Scientist: The target is the DUF6970 domain-containing protein from Bacteroidota.
Target sequence: MKKVIVLIIFYTLLFSGCEKNNYDAPGCIKDKIREFTKTVICDSGASVSLYILNGKNVYVFSDGSCGADLGAAVYSEDCYSLGFLGGITGNTIIQGVKFYDKADFVKRIWKN
Starting nanobody, numbered sequentially along the chain: QVQLVESGGGLVQAGGSLRLSCAASGRTFKIYMMGWFRQAPGKEREFVAAIVSIFNGPYYADSVKGRFTISRDNAKNTVYLQMNSLKPEDTAVYYCAANLVQRVNGESYAEDYWGQGTQVTVSS

Computed backbone of the complex, before any changes:
């Protein structure tokens, strides 16, 4: 009875861990997500989201707000940095346009 | 109490160079971001350059790309701004700024800190 319960709990934890590491994103973005989820500052409100800007996939890594607004890093699907939004920088522009006015939200890939 | 201490400002001729430094000191903290802002007379404070720890990237305002370089010495909690090819339009008070993270009663708080500013004057 106890041995079976312990095995089930251990087996469930292993599967849960694997599912969390299988993001719907390009390989280099998956790697960035895995590192980001380990380093977030705020206990909640951080996220990784997919947008389309000028017909291309872009990935927004938002740090959230816990006291101060921390802002968000924006990457291309090839993992080139496109810039940083908000926080103390106050920037709203990515690739020459107001990002949140011109980019279309597609989905949330991860959040805490 | 946390302090940001700037140095390296001064008077320089157009085309010249300056190097600014900013050290963060005080109680235990974790650095999320350190960077530089500037304010010319009659203008709003504007972003110049920053390093955001978890993204490791330097970020620059378009007006300084290719001329300014930000760098960090993590052992000293210090950032540097190397300013090359200076123009009269770069004349401003330059402020060091940081987002520092402290734990208070088991919760993490990110707070903004600002230095006192250092004058950079670029003459024709």
């Amino acid at each position: 009875m106890k041995k079976v319960i312990v095995l089930i709990i251990f087996y469930t934890l292993l599967f849960s861990g694997c599912e969390k590491n299988n993001y719907d994103a390009p390989g280099c973005i998956k790697d960035k997500i895995r590192e980001f989820t380990k380093t977030v500052i705020c206990d909640s409100g951080a996220s990784v989201s997919l947008y389309i800007l000028n017909g291309k996939n872009v990935y927004v890594f938002s740090d959230g707000s816990c006291g101060a607004d921390l802002g968000a890093a924006v990457y291309s699907e090839d993992c080139y940095s496109l810039g940083f939004l908000g926080g103390i920088t106050g920037n709203t522009i990515i690739q020459g346009v107001k990002f949140y006015d011109k980019a279309d939200f597609v989905k949330r890939i991860w959040k805490n | 109490q946390v302090q940001l201490v700037e140095s390296g400002g001064g008077l320089v001729q157009a085309g010249g160079s300056l190097r600014l430094s900013c050290a963060a000191s005080g109680r235990t903290f974790k650095i999320y971001m350190m960077g530089w802002f500037r304010q010319a007379p009659g203008k709003e404070r504007e972003f110049v350059a920053a390093i955001v720890s978890i993204f490791n990237g330097p970020y620059y305002a378009d007006s300084v790309k290719g001329r300014f370089t930000i760098s960090r010495d993590n052992a000293k909690n210090t950032v540097y701004l190397q300013m090359n090819s200076l123009k009269p339009e770069d004349t401003a008070v330059y402020y060091c700024a940081a987002n520092l993270v402290q734990r208070v009663n088991g919760e993490s708080y990110a707070e903004d800190y600002w230095g006192q500013g250092t004058q950079v004057t670029v003459s024709s």
What we call stronger or weaker binding here is a computed prediction, as are the structures; none of it is measured.

Scientist: First, V52P/I54M, both in CDR2. V52 rests against the target's F84, and I54 against its F36 and T39. Would the pair help or hurt the interaction with the target?

Colleague: Hurt, and by a large margin in the predictions. The mutant has no reliably modelled pose, so its new contacts can't be read. Proline is rigid and may disturb the loop, but the two mutations come together and neither can be blamed alone. The starting design stays the running best.

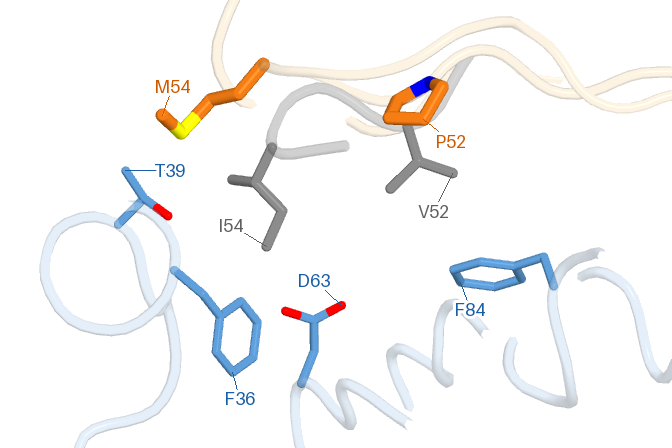
V52P and I54M laid onto the earlier design's pose, with the old side chains gray, the new ones orange and target residues F36, T39, D63 and F84 blue. Each close-up shows one of several predicted models, with close polar atoms joined by dashes; the description keeps to bonds found in a majority of the models.

Scientist: Next, E111Y, in CDR3. E111 makes only slight contact with the target's A68. Does the mutation render the binder less effective at binding the target?

Colleague: Yes, much less effective, as predicted. Again the model doesn't settle on a trustworthy pose, so there are no new contacts to compare. Tyrosine is bulkier than glutamate and uncharged, and perhaps this spot doesn't accommodate it. E111 stays.

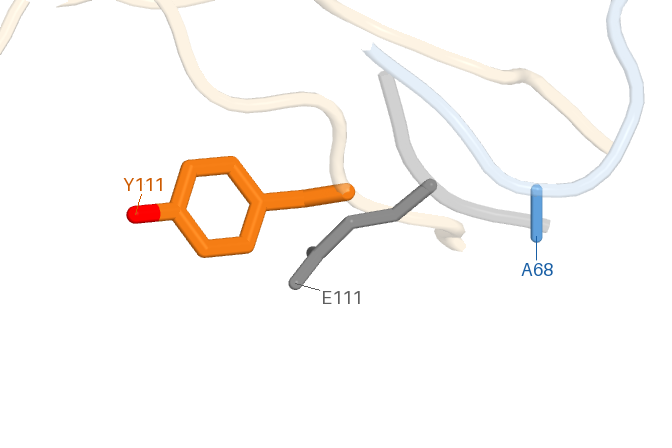
Close-up of E111Y beside the target's A68.

Scientist: Take F55E/V101T. F55, in CDR2, lies among the target's F36, F61, D63, A73, Y75 and F84. V101, in CDR3, touches I41. Tell me what the pair does to affinity for the target.

Colleague: It's predicted to lower it. E55 keeps only a light touch on Y75, while T101 still reaches I41. Elsewhere, the binder's N56 gains an H-bond to Y75, and Y32 trades its H-bond to the backbone of L70 for one to the backbone of G71. The likely reason is that a charged side chain replaces an aromatic one among mostly hydrophobic target residues, though the pair doesn't strictly isolate F55E. The running best is unchanged.

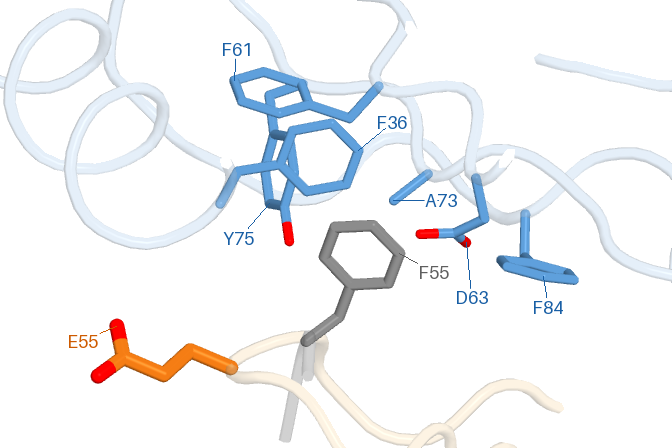
Close-up of F55E with target residues F36, F61, D63, A73, Y75 and F84.

Scientist: Now Y32W/Y59M. Y32, in CDR1, H-bonds to the target's D63 and to the backbone of L70, and lies against both residues. Y59, in CDR2, covers G83 and F84. Evaluate the effect on the affinity of the binder for the target.

Colleague: Predicted affinity decreases. W32 keeps the H-bond to the backbone of L70 and adds contact with I41, but the one to D63 is gone. M59 holds F84 and drops G83. F55 also moves, leaving F36, F61 and D63 and touching S81. Losing the polar link to D63 may matter, but the two mutations can't be separated here. Y32 and Y59 both stay.

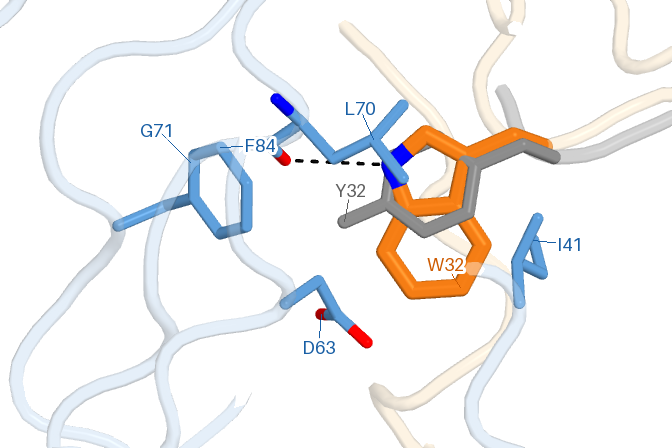
Close-up of Y32W with target residues I41, D63, L70, G71 and F84.

Scientist: What about N99D? N99 is in CDR3, in slight contact with the target's L70 and I88. Could the mutation cost the binder some of its grip on the target?

Colleague: Yes, the grip is predicted to loosen. Oddly, D99 sits more firmly against L70 than N99 did, and the binder's Y109 picks up C66. The contacts don't explain the loss. N99 stays in the running best.

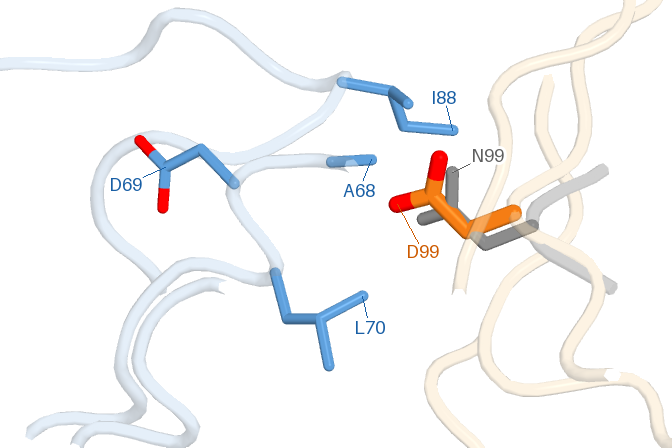
Close-up of N99D with target residues A68, D69, L70 and I88.

Scientist: Then Y32F/A110I. Y32 has the contacts you've described. A110, in CDR3, pairs backbone to backbone with the target's C66 and A68 and touches L70. Would this help or hurt?

Colleague: Hurt, with a large predicted loss. F32 still lies against D63 and L70 and adds I41, but without tyrosine's hydroxyl it makes neither H-bond. I110 is bulkier and touches I41, A68 and L70, yet its backbone pairing with A68 disappears. F55 also lets go of D63 and F84. Either mutation could be responsible, or both. The starting design remains the running best.

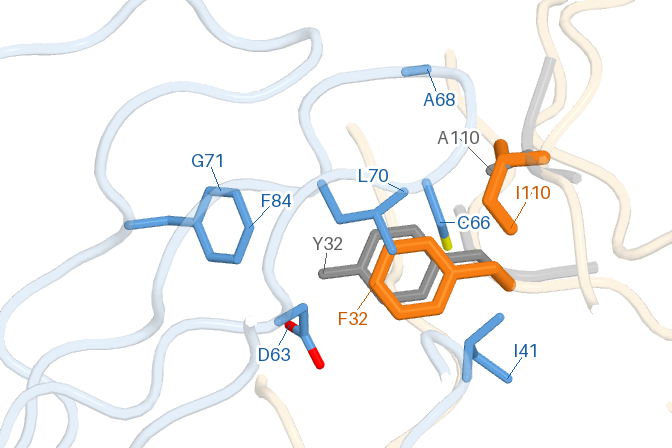
Close-up of Y32F and A110I with target residues I41, D63, C66, A68, L70, G71 and F84.

Scientist: G57D is a single mutation in CDR2. G57 has no steady contact with the target. Does it render the binder less effective at binding the target?

Colleague: No, more effective, by prediction. D57 makes an H-bond to the target's Y75, where glycine has no side chain to offer one. F55 shifts too: it gains K32 and E35 and gives up D63, A73 and F84. The new H-bond is a plausible source of the gain. G57D is carried forward, so the running best now has D57.

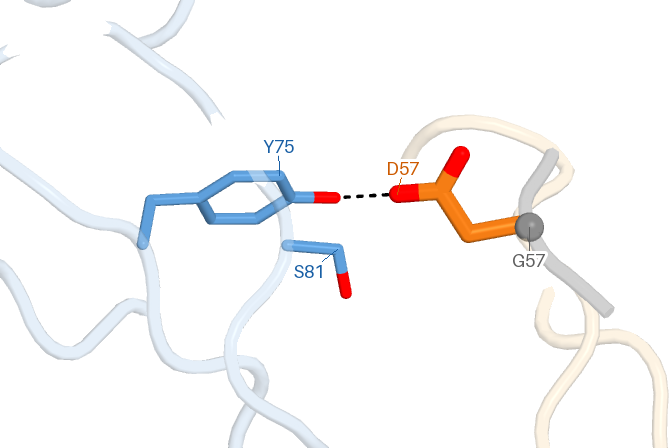
Close-up of G57D with target residues Y75 and S81.

Scientist: On that background, V52S. V52 still lies against F84. Tell me what the mutation does to affinity for the target.

Colleague: It leaves the predicted affinity about unchanged. S52 has no steady contact with the target, and the framework residue W114 loses I88. Serine is smaller and more polar than valine, so the F84 contact goes, but that contact seems to count for little here. V52 is kept.

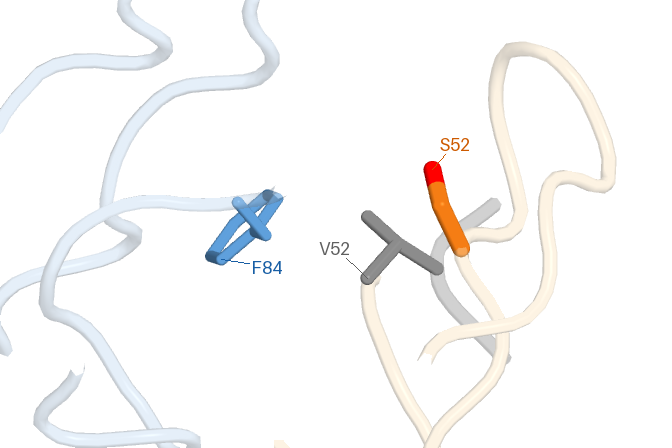
Close-up of V52S with target residue F84.

Scientist: D57Y/E111I, then. D57 H-bonds to the target's Y75, and E111 touches A68 slightly. Evaluate the effect on the affinity of the binder for the target.

Colleague: Predicted affinity decreases sharply. The whole pose shifts. Y57 lies against G83 and F84 instead of bonding to Y75, and I111 has no steady contact. Y32 leaves D63, and the framework residue F37 leaves I88. Replacing the acid at 57 removes its H-bond, which may contribute, but the pair doesn't say which mutation does the damage. Both positions stay as they were.

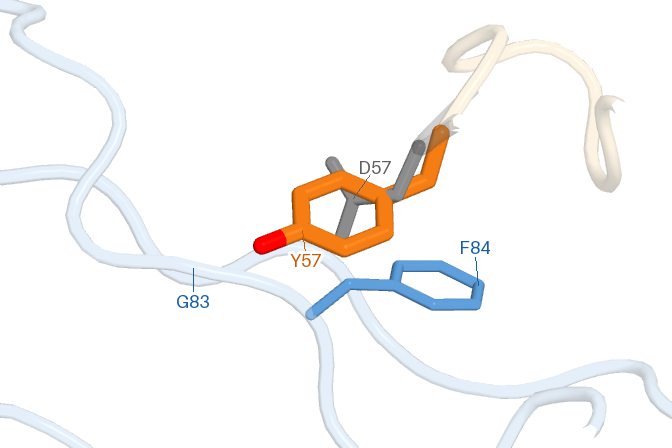
D57Y, with the old binder laid onto the new pose, beside target residues G83 and F84.

Scientist: And D57E/N99R? D57 has that H-bond to Y75, and N99 now rests against L70. Could the pair cost the binder some of its grip on the target?

Colleague: No, the predicted grip stays about as before. E57 only grazes Y75, so the H-bond is lost even though the charge is kept. R99 reaches further, touching L70 and I88 and H-bonding to the backbone of D69. A110 loses its backbone pairing with A68 and its contact with L70. Gains and losses may offset each other, but the pair can't show that. D57 and N99 remain.

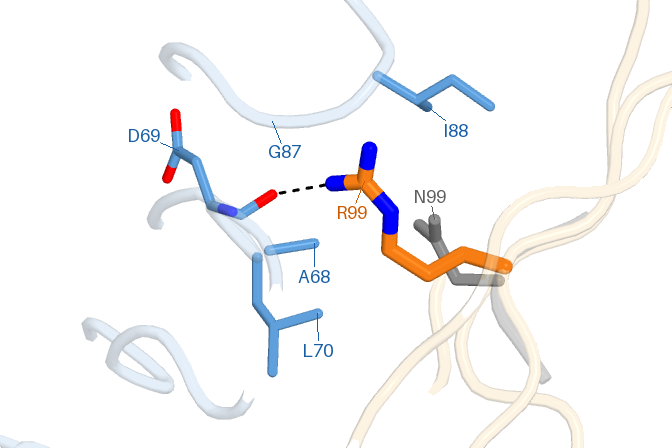
Close-up of N99R with target residues A68, D69, L70, G87 and I88.

Scientist: Back to CDR1 with Y32L alone. Y32 now touches I41 as well as D63 and L70, and keeps its H-bonds to D63 and to the backbone of L70. Would L32 help or hurt?

Colleague: Hurt, in the predictions. L32 still touches I41 and L70, but both H-bonds and the contact with D63 are gone. Leucine can't form side-chain H-bonds, which probably explains much of the loss. Y32 stays.

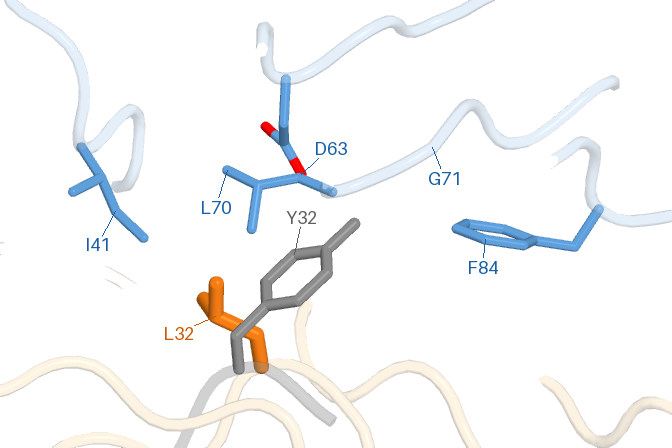
Close-up of Y32L with target residues I41, D63, L70, G71 and F84.

Scientist: S108T is in CDR3, where S108 lightly touches the target's I41, D43 and C66. Does it render the binder less effective at binding the target?

Colleague: No; about equally effective, as predicted. T108 settles against I41, and its backbone H-bonds to D43. Threonine keeps serine's hydroxyl and adds only a methyl group, so a small effect is unsurprising. S108 is retained.

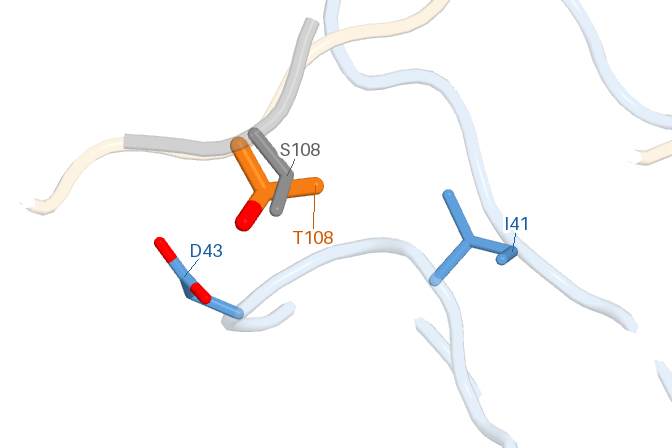
Close-up of S108T with target residues I41 and D43.

Scientist: F55P comes next. In the running best, F55 touches the target's K32, E35, F61 and Y75. Tell me what the mutation does to affinity for the target.

Colleague: It's predicted to lower it a great deal. P55 keeps only a faint contact with Y75, and its neighbour I54 swaps F36 for T39. Proline has no aromatic ring to cover this patch, which probably accounts for much of the loss. F55 stays.

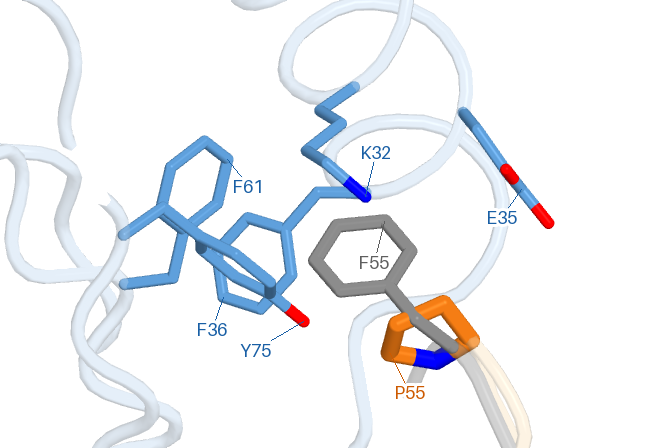
Close-up of F55P with target residues K32, E35, F36, F61 and Y75.

Scientist: Y32V, again on its own, with Y32 making the same contacts as before. Evaluate its effect on the affinity of the binder for the target.

Colleague: Predicted affinity decreases. V32 touches only L70, so I41, D63 and both side-chain H-bonds are lost. A110 gains contact with A68, evidently without making up for it. Like leucine, valine is nonpolar and can't replace the hydroxyl. Y32 stays.

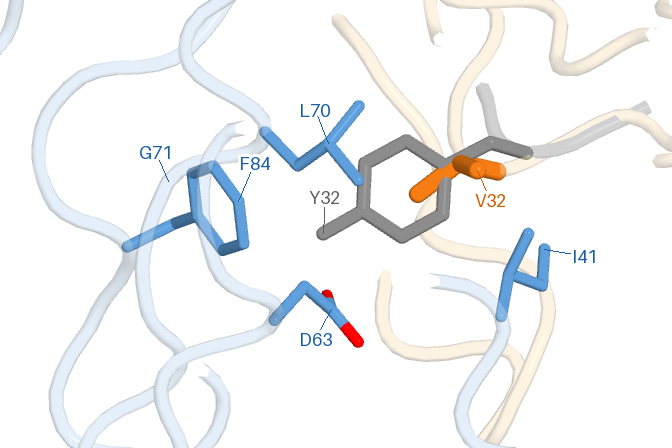
Close-up of Y32V with target residues I41, D63, L70, G71 and F84.

Scientist: N99D again, this time with D57 in place. N99 touches L70. Could the mutation cost the binder some of its grip on the target?

Colleague: No, the predicted grip stays about as before. D99 touches L70 just as N99 did. The same mutation was predicted to weaken the starting design, so its effect depends on the background, and the contacts don't say why. N99 stays for now.

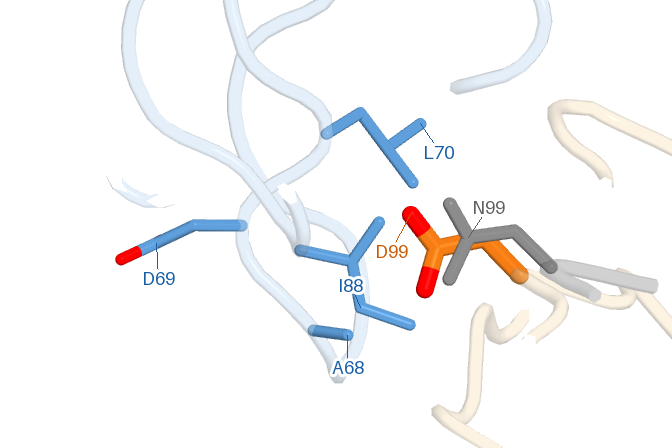
Close-up of N99D in the newer background with target residues A68, D69, L70 and I88.

Scientist: F55D/Y59L, both in CDR2. F55 covers K32, E35, F61 and Y75, while Y59 covers G83 and F84. Would they help or hurt?

Colleague: Hurt, with a large predicted loss. D55 has no steady contact with the target, whereas L59 keeps both G83 and F84. A small charged side chain can't replace the phenylalanine's aromatic surface, so F55D is the likelier culprit, though the pair doesn't prove it. The running best is unchanged.

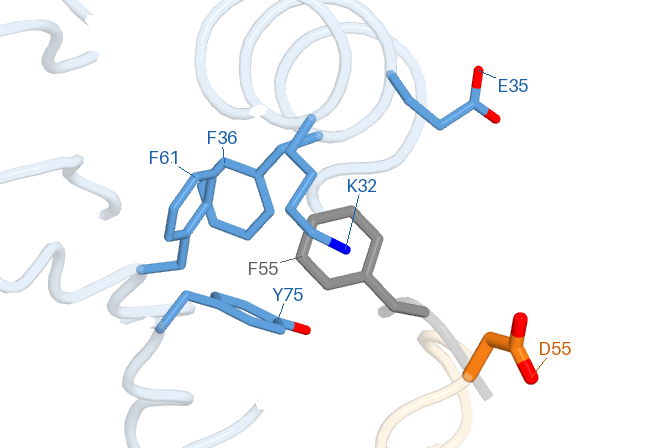
Close-up of F55D with target residues K32, E35, F36, F61 and Y75.

Scientist: N99R by itself, then. N99 touches L70. Does it render the binder less effective at binding the target?

Colleague: Yes, less effective, by prediction. Yet R99 touches A68, L70 and I88 and H-bonds to the backbone of D69, while Y59 gains T89 and N91. W114 loses I88. On balance there are more contacts, so they don't explain the drop. N99 stays.

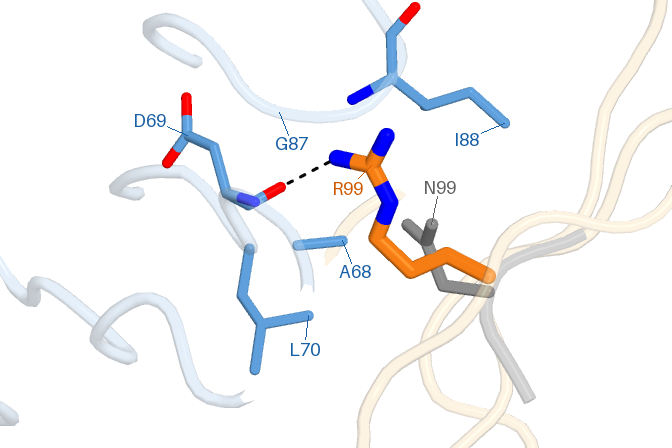
Close-up of N99R alone with target residues A68, D69, L70, G87 and I88.

Scientist: Consider I54T/N99I. I54, in CDR2, touches F36 and D63; N99, in CDR3, touches L70. Tell me what the pair does to affinity for the target.

Colleague: It's predicted to raise it. T54 keeps F36 and D63 and adds an H-bond to D63, which isoleucine's side chain can't make. I99 moves from L70 to I88, a hydrophobic match. Either change could plausibly help, but no mutant separates them. Both are carried forward, so the running best now has T54, D57 and I99.

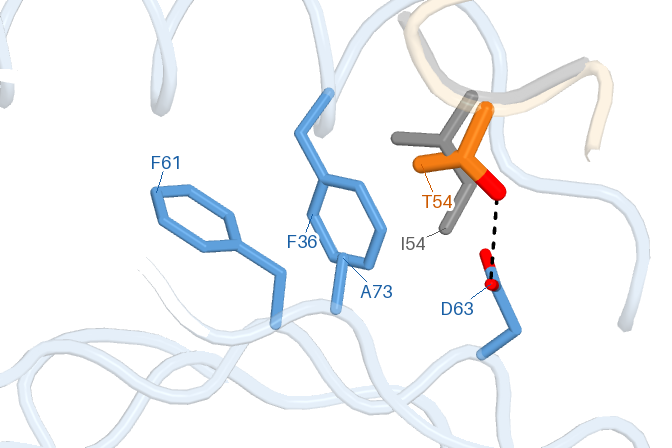
Close-up of I54T with target residues F36, F61, D63 and A73.

Scientist: F55W, on that background. F55 touches K32, E35, F36, F61 and Y75. Evaluate its effect on the affinity of the binder for the target.

Colleague: Predicted affinity decreases sharply. W55 keeps F36, F61 and Y75 and gains A73, but loses K32 and E35. Tryptophan is aromatic too, so the larger side chain may simply fit less well. F55 stays.

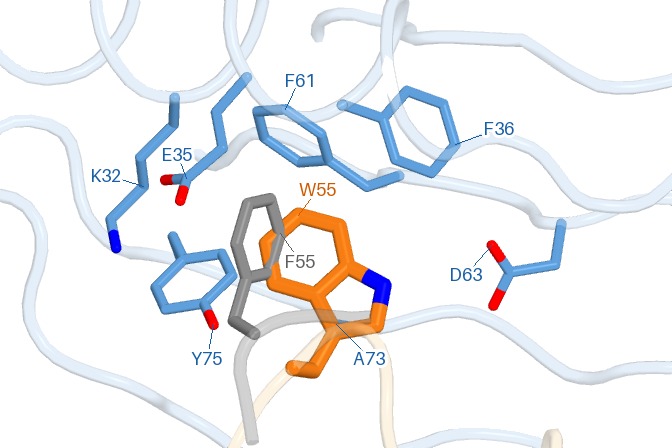
Close-up of F55W with target residues K32, E35, F36, F61, D63, A73 and Y75.

Scientist: So which design is the overall best?

Colleague: The one carrying I54T, G57D and N99I, predicted to bind far more strongly than the start.
Final design: QVQLVESGGGLVQAGGSLRLSCAASGRTFKIYMMGWFRQAPGKEREFVAAIVSTFNDPYYADSVKGRFTISRDNAKNTVYLQMNSLKPEDTAVYYCAAILVQRVNGESYAEDYWGQGTQVTVSS

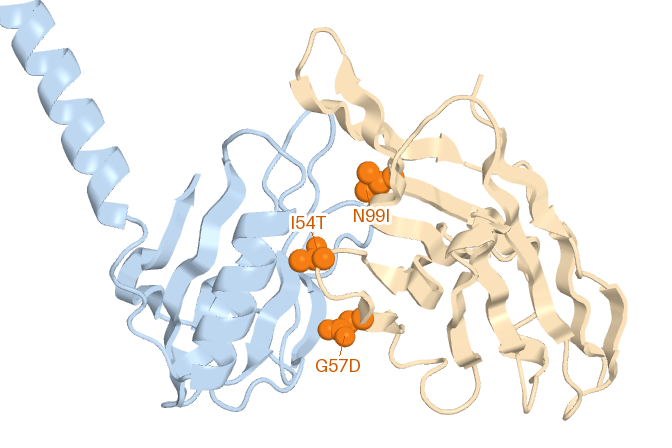
The whole final complex, with the target pale blue, the binder pale orange and the side chains that differ from the start shown as orange spheres.

Scientist: What does this target want from a binder, then?

Colleague: The predictions favor phenylalanine at 55, set against K32, E35, F36, F61 and Y75. Glutamate, aspartate, proline and tryptophan all come out worse there, though the two acids were tried only alongside other mutations. Position 32 favors tyrosine, whose side chain both touches its neighbours and H-bonds to D63 and the backbone of L70. Leucine and valine each weaken the predicted binding alone; phenylalanine and tryptophan do so only in pairs.

Scientist: And the positions that changed?

Colleague: At 57, a short acid that H-bonds to Y75 is favored over glycine. Glutamate, tested only with N99R, loses that bond without a clear net cost. Threonine at 54, bonding to D63, and isoleucine at 99, against I88, are favored as a pair; their separate shares are unknown. Arginine at 99 is unfavorable alone, and aspartate there ranges from neutral to worse.

Scientist: What else should be left alone, and where is there room?

Colleague: Avoid tyrosine at 111, and be wary of isoleucine there and at 110, since each was tried only in a losing pair. A110's backbone pairing with C66 and A68 looks worth protecting. There seems to be room at 52 for serine and at 108 for threonine. R103's modelled salt bridge with D43 is sensible to keep, but no mutation tests it. Overall, the predictions favor an aromatic anchor at 55, well-placed polar groups facing D63 and Y75, and a hydrophobic contact at I88. More contacts alone don't guarantee a better prediction, as N99R shows.